The target is a BspA family leucine-rich repeat surface protein from an unclassified Spiroplasma. Its binding site consists mostly of loops, where aromatic side chains lie beside acidic ones.

Target sequence: MSKTNVYQKIVLKRVAIPDLSKWNVEKVIDMRSMFAGAEKFNQDLSDWDTSNVKDMNFMFYDAKKFNQDLSVWKVEKVIEYIDFFWNSGVTDIKKMPKFNN

The binder is an antibody Fv, starting from: VH: EVQLVESGGDLVKPGGSLKLSCAASGFTSSSLLSSWVRQTPDKRLEWVATILDDGSLKYYPDTVKGRFTISRDNAKNTLYLQMSSLKSEDTAMYYCTRNLGVDPGSYIGMAYWGQGTSVTVSS VL: NIMMTQSPSSLAVSAGEKVTMNCKSSQSVYYFPSGRDRLAWYQQKPGQSPKLLIYWASTRYSGVPDRFTGSGSGTDFTLTISSVQTEDLAVYYCHQNVKHPPETFGGGTKLEIK

Predicted complex (target, then binder):
């Protein structure tokens, strides 16, 4: 299951951004660019079940205000996470998911 | 084998338009950033556009913003640069490039370059 | 915008000699989440496209000979060729991609072999 570009698709279709913390993402495999360019987005997604995700490339790329602790995410299956927090609001490496290197 | 081949460079008059193409082959990863970089006659390199591999974000320097549009067709594995309102300052060799993320968490740079296509803007 | 300044603009040396060239950025090119400087060096031989030589300030790209060494951190970077070969005749460019728009290149250092 793929959830790419979700934020941009929501903005194109809706005026208000829904509460994404309630989304069931347990079957999602691909989260590439999901919040890329999400300049105002800062919802707490720590409860997401990310255990099946394989691709997180650019997930918060240029998400300028995003500053949530994602260190609890289950990312054992994540293969790629290029520039996951590039130019995001995160300034503490301890908030990074614990990716396999 | 990885290859990038640019095409569409030409001689155009100021104010004109031109569309460059870059055909890519041999890539096994869909997680690359794609860019156009130009080299002016004085041999300086100038970055002119970047697009994320899914097309979600596009970036331009102020020198071309509003005049150039980067795009891609992932089904054809082709990158484009639509140029309009061309100026003599746009005269350059235009290279398409792709960055490479061999480290799963970090971009390493423009690992792949085409041979370039020449654009001349002159009266 | 991060300005990249290279020095010298050109130099000429004999084969076998050591060469150093410098790149200075107007701001840090350190990428906090990876702990790496987003500084690359490119080599452009006459009539060819640029080729990636060094990334993350000091890591050689695949196939790059050991005589090429990148060093430095933060804002001050150096490319060293320990024993110059005739095929090293090229212009060398540094480049940052920690911030865009824009990504920026230095003006280049032209290396000639006497």
């Amino acid at each position: 299951m793929s959830k790419t570009n979700v934020y941009q698709k929501i903005v194109l279709k809706r005026v208000a951004i829904p509460d994404l913390s309630k989304w069931n993402v347990e079957k999602v495999i691909d989260m590439r660019s999901m919040f890329a360019g999400a300049e105002k987005f800062n919802q707490d997604l720590s409860d997401w079940d990310t255990s099946n995700v394989k691709d997180m490339n650019f997930m918060f790329y240029d998400a300028k205000k995003f500053n949530q602790d994602l260190s609890v995410w289950k990312v054992e299956k994540v293969i790629e996470y290029i520039d996951f927090f590039w130019n995001s609001g995160v300034t503490d490496i301890k908030k990074m998911p614990k990716f396999n290197n | 084998e990885v290859q990038l081949v640019e095409s569409g460079g030409d001689l155009v008059k100021p104010g004109g338009s031109l569309k460059l193409s870059c055909a890519a082959s041999g890539f096994t990863s869909s997680s690359l950033l794609s860019s156009w970089v130009r080299q002016t006659p004085d041999k300086r390199l100038e970055w002119v556009a970047t697009i994320l591999d899914d097309g979600s974000l596009k970036y331009y320097p102020d020198t071309v913003k509003g005049r150039f549009t980067i795009s891609r067709d992932n089904a054809k594995n082709t990158l484009y640069l639509q140029m309009s309102s061309l100026k003599s300052e746009d005269t350059a060799m235009y290279y398409c490039t792709r960055n490479l993320g061999v480290d799963p968490g970090s971009y390493i740079g423009m690992a792949y370059w085409g041979q370039g296509t020449s654009v001349t803007v002159s009266s | 915008n991060i300005m990249m300044t290279q020095s010298p603009s050109s130099l000429a040396v004999s084969a076998g000699e050591k060469v150093t060239m410098n790149c200075k950025s107007s701001q840090s090119v350190y990428y906090f989440p990876s702990g790496r400087d987003r500084l690359a060096w490119y080599q452009q031989k006459p009539g060819q496209s640029p080729k990636l030589l060094i990334y993350w300030a000091s890591t050689r790209y695949s196939g790059v000979p050991d005589r090429f060494t990148g060093s430095g951190s933060g804002t001050d970077f150096t490319l060293t060729i320990s024993s110059v070969q005739t095929e090293d005749l090229a212009v060398y460019y540094c480049h940052q991609n920690v911030k865009h728009p824009p990504e920026t290149f230095g003006g280049g250092t032209k290396l000639e072999i006497k």

Numbering runs sequentially along each chain. At the start, VH leucines cover target F58 and Y61, VL Y31 and H100 rest against target W86, and VL R38 forms a salt bridge with target D83. Each round alters the best design so far, called the working design. All structures and binding effects here are computed, not measured.

## Round 1: The three VH loops

The VH S30->R/L57->E/Y107->N variant, built from the starting design, is predicted to be a far weaker binder. It has no reliable pose. The changes replace a hydrogen-bond partner of target R32, a leucine covering target A36, G37 and Y61, and a tyrosine grazing target I82 and D83. Any of them could be responsible.

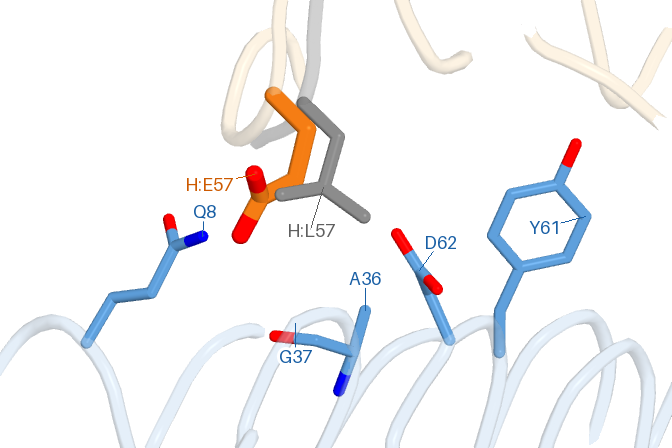
VH L57->E, overlaid on the earlier pose near target A36, G37 and Y61, with the old side chain gray, the new one orange and target residues blue. Each close-up shows one of several predicted models, with close polar atoms joined by dashes; a bond that most other predictions lack is treated as absent in the text.

## Round 2: VH 103

After VH D103->S, the binder is predicted to hold the target more tightly. In CDR-H3, the aspartate brushed target I82, while the serine brushes target Y81 and N101. VH D54 gains a hydrogen bond to target S2, though VH P104 loses its packing against Y81. Shedding a negative charge near target E80 and D83 may ease repulsion. The change is kept.

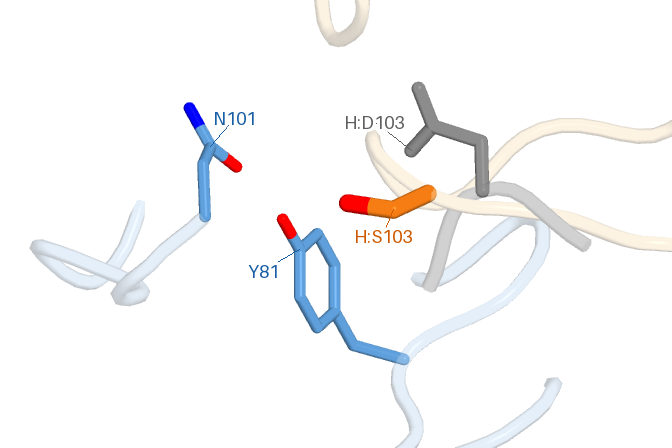
VH D103->S with target Y81 and N101.

## Round 3: CDR-H3 and CDR-L1

The computed outcome of VH G101->A/V102->D with VL R36->K is a loss of binding. The alanine settles against target I82, the aspartate gives up valine's light touch there, and VL 36 stays without a lasting contact. The extra packing does not make the combination worth keeping.

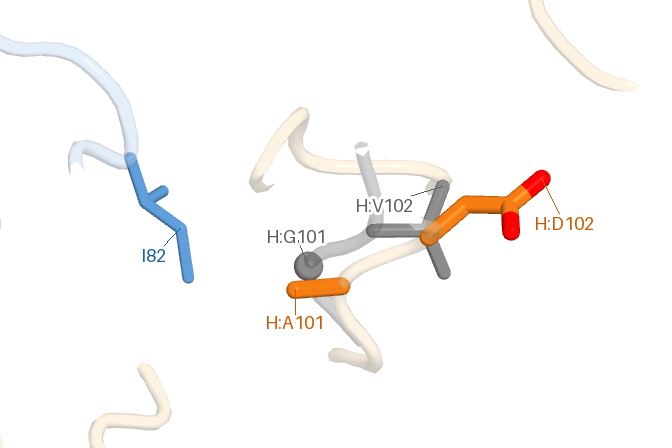
VH G101->A/V102->D beside target I82.

## Round 4: VH 54, VH 106 and VL 38

With VH D54->Q/S106->F and VL R38->K, the binder is expected to grip more loosely. Glutamine drops the hydrogen bonds to target S2 and S33, and phenylalanine only grazes target M96. Lysine keeps arginine's charge but loses the salt bridge to target D83. The pose shifts, and VL F32 leaves target T91, D92 and I93.

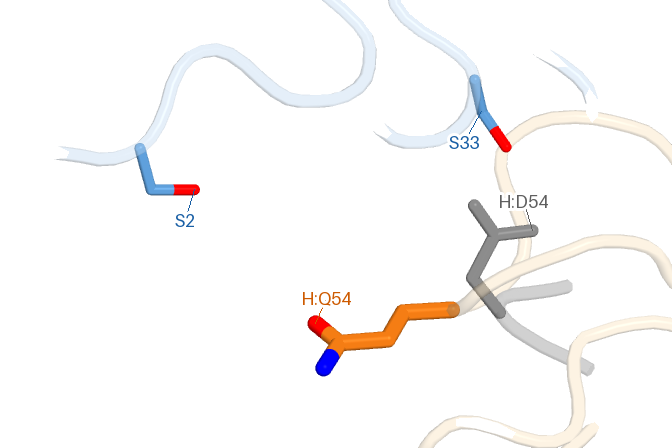
VH D54->Q with target S2 and S33.

## Round 5: VH 105

The VH G105->A variant is modelled as a much weaker binder, with no dependable pose. The glycine's backbone was hydrogen-bonded to that of target D83. An added methyl group restricts backbone angles and needs room, which the loop may not accommodate in this particular design.

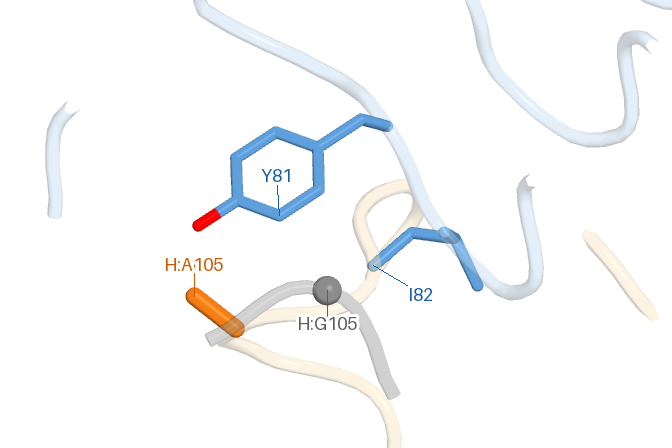
VH G105->A, overlaid on the earlier pose beside target Y81 and I82.

## Round 6: VH 31

After VH S31->F, the predicted hold is looser. This CDR-H1 serine skimmed target N57 and E80, and the larger ring merely skims target R32. VH D54 trades its hydrogen bonds with target S2 and S33 for one with N5, so the bulk may disturb the interface while burying little.

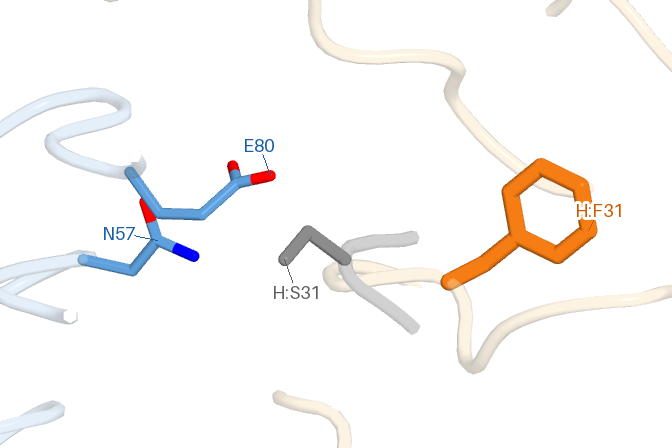
VH S31->F near target N57 and E80.

## Round 7: VH 101

The outcome of VH G101->A alone is a predicted loss of binding. Alanine rests on target I82, which glycine hardly reached, and VH P104 regains its packing against target Y81. These added contacts do not explain the loss.

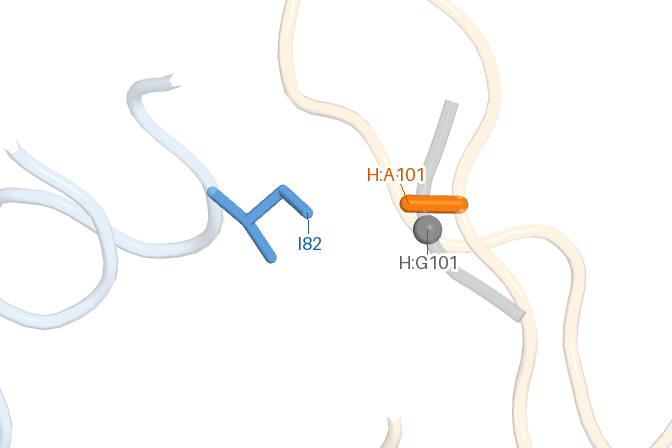
VH G101->A beside target I82.

## Round 8: VH 106

Once VH S106->N is made, the modelled grip loosens. Serine lightly touched target I82 and D83, whereas asparagine reaches only I82. Neighbouring VH G105 loses its backbone hydrogen bond to D83, a plausible source of the cost.

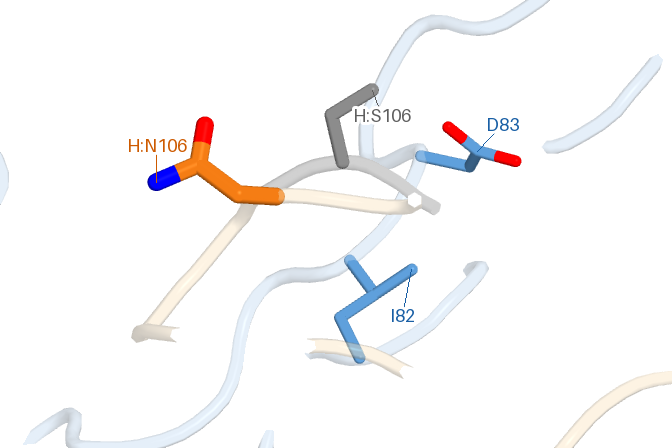
VH S106->N with target I82 and D83.

## Round 9: CDR-H3 and CDR-L3

The variant combining VH G101->A/G105->A with VL H100->P is predicted to be the stronger binder, and becomes the working design. Proline gives up histidine's hydrogen bond to target Y61 but lies against both target W86 and N87. VH A105 keeps the backbone bond to target D83 and packs against target Y81, while VH A101 only brushes target I82. VH P104 gains backbone bonds to Y81 and I82, and VL Y31 loses its bond to the W86 backbone.

Each alanine was unfavourable alone, so their effects appear to depend on context. The proline is untested alone, and the gain belongs to the trio.

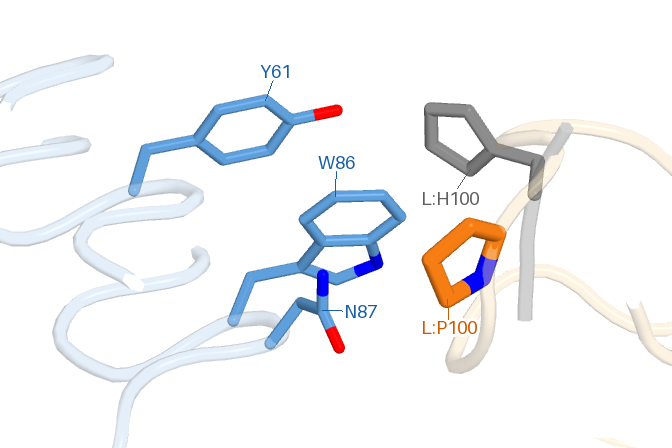
VL H100->P with target Y61, W86 and N87.

## Round 10: VL 33

After VL P33->G, the binder is predicted to hold on more loosely. The CDR-L1 proline sat against target M96, which glycine scarcely reaches, and VH D54 loses its bond to target S2. The ring probably supplies both nonpolar contact and loop stiffness.

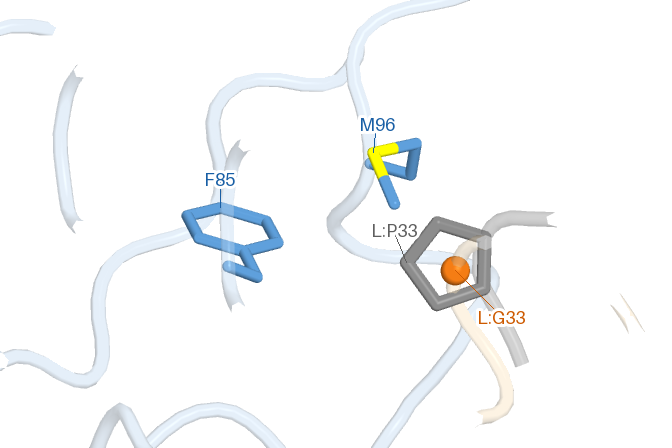
VL P33->G near target F85 and M96.

## Round 11: VH 105, VL 33 and VL 100

The computed result of VH A105->G with VL P33->A/P100->H is reduced binding. VL A33 still meets target M96, but the two reversions remove packing against target Y81 and N87. This fits a useful role for those contacts without separating the three changes.

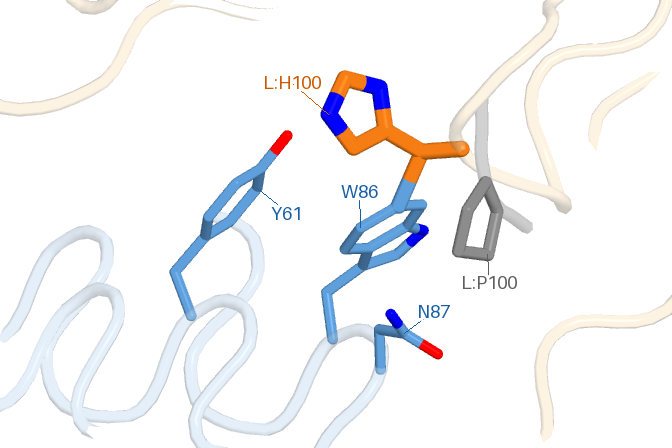
VL P100->H with target Y61, W86 and N87.

## Round 12: VH 29, VH 102 and VL 33

With VH S29->F/V102->D and VL P33->G, the expected grip is far looser. Neither VH position has a lasting target contact before or after. Glycine again weakens contact with target M96, and VH D54 and S56 lose hydrogen bonds to target S2 and Q8. The drop exceeds that of the glycine alone, suggesting an added cost from the VH changes.

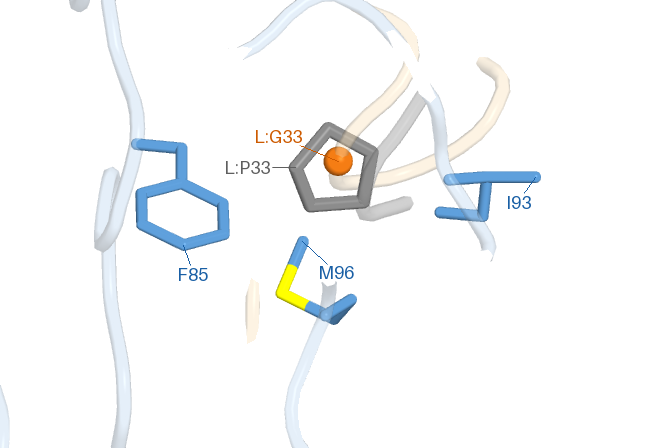
VL P33->G near target F85, I93 and M96.

## Round 13: CDR-L1 and CDR-L3

The VL V29->L/P33->G/N97->S variant is modelled as the weaker binder. VL 29 stays off the target, and serine preserves the backbone hydrogen bond from VL 97 to target W86. Packing against target M96 and Y61 fades, as do bonds to target S2 and Q8. The glycine may be enough to explain the loss.

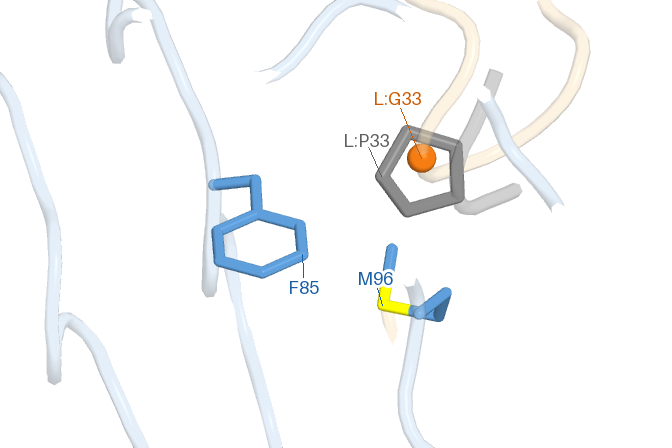
VL P33->G beside target F85 and M96.

## Round 14: VH 30, VH 102 and VL 97

After VH S30->I/V102->D with VL N97->S, the predicted hold is much weaker. Previously VH S30 grazed target R32, VH V102 had no steady partner, and VL N97 bonded to target W86. The variant cannot be placed reliably, so its contacts offer no explanation.

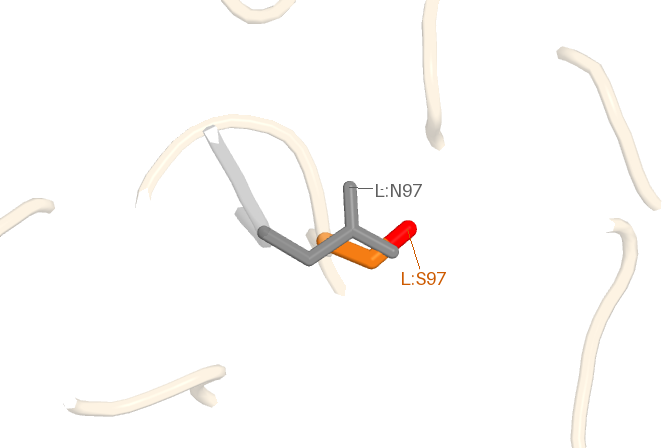
VL N97->S, with no target residue close enough to draw.

## Round 15: CDR-H1 and CDR-H3

The outcome of VH S30->I/S34->M/V102->D is a large predicted loss of binding, again without a trustworthy pose. Of the replaced residues, only VH S30 touched the target, lightly at R32. The two changes shared with round 14 are suspects, though neither is isolated here.

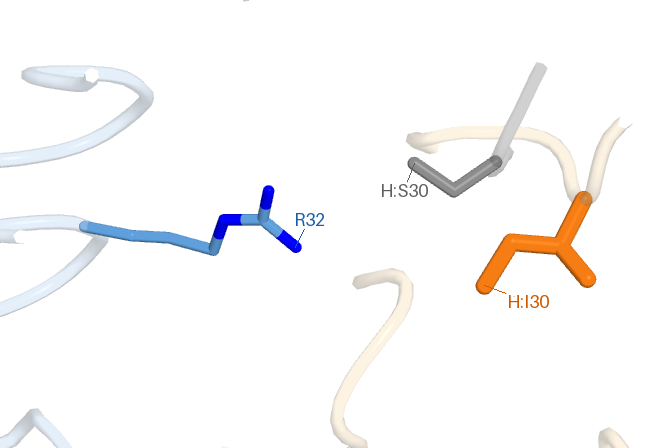
VH S30->I, overlaid on the earlier pose near target R32.

## Round 16: VH 33, VH 56 and VL 100

Once VH L33->V/S56->N and VL P100->W are made, the binder is expected to grip far more loosely. Valine still covers target F58, but asparagine loses the backbone bond to target Q8. Tryptophan keeps target W86 and exchanges N87 for Y61, while VH L57 and Y59 lose packing against target G37 and D62. The large ring may crowd CDR-H2.

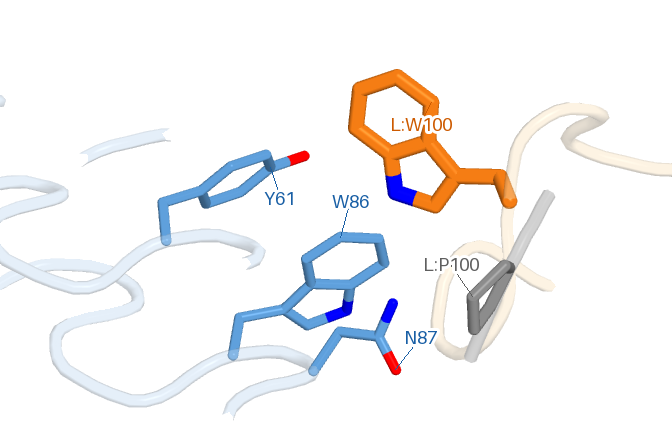
VL P100->W with target Y61, W86 and N87.

## Round 17: VH 102

The variant with VH V102->D alone is predicted to be a far weaker binder. Neither side chain steadily contacts the target, yet VL Y31 exchanges hydrogen bonds to the backbone of target F84 and F85 for one to W86, and VH D54 loses its bond to target S2. The charge may reshape CDR-H3 or repel the acidic site, and could have contributed to rounds 3, 12, 14 and 15.

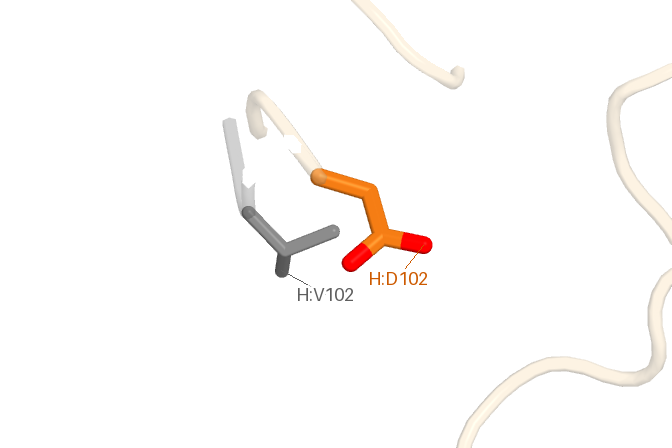
VH V102->D, with no target residue near enough to show.

## The resulting design

The best design comes from round 9 and carries VH G101->A/D103->S/G105->A and VL H100->P. It is predicted to bind far better than the start, with moderate confidence in the modelled interface.

Final sequence: VH: EVQLVESGGDLVKPGGSLKLSCAASGFTSSSLLSSWVRQTPDKRLEWVATILDDGSLKYYPDTVKGRFTISRDNAKNTLYLQMSSLKSEDTAMYYCTRNLAVSPASYIGMAYWGQGTSVTVSS VL: NIMMTQSPSSLAVSAGEKVTMNCKSSQSVYYFPSGRDRLAWYQQKPGQSPKLLIYWASTRYSGVPDRFTGSGSGTDFTLTISSVQTEDLAVYYCHQNVKPPPETFGGGTKLEIK

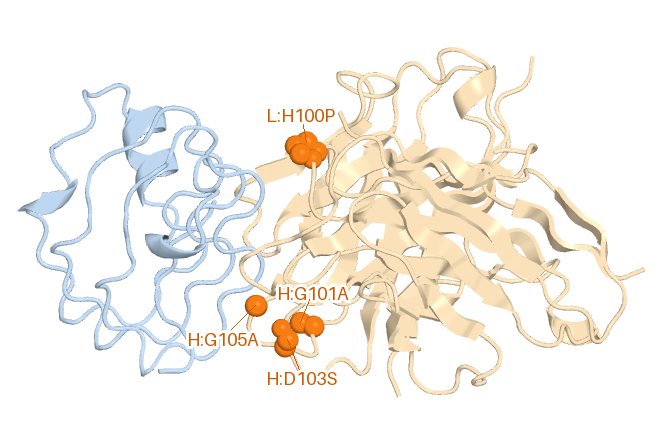
The final complex, with the target pale blue, the binder pale orange and side chains that differ from the start as orange spheres.

The predictions favor nonpolar cover for the target's aromatic residues: VH L32, L33, L52, L57, Y59 and Y107 around target F58 and Y61, and compact VL P100 and P102 against target W86. VL F32 and P33 supply ring-shaped side chains for the patch around target M96.

Polar contacts position these surfaces. VH P104 and A105 pair backbones with target Y81 to D83, VH D54 bonds to target S2 and S33, and VL R38 bridges to D83. The alanines at VH 101 and 105 are favored only together with VL P100 among the variants tried.

The predictions disfavor aspartate at VH 102 or 103, phenylalanine at VH 31, asparagine at VH 106 and glycine at VL 33. Several of these positions hardly touch the target, which suggests that charge and loop shape matter here alongside direct contact.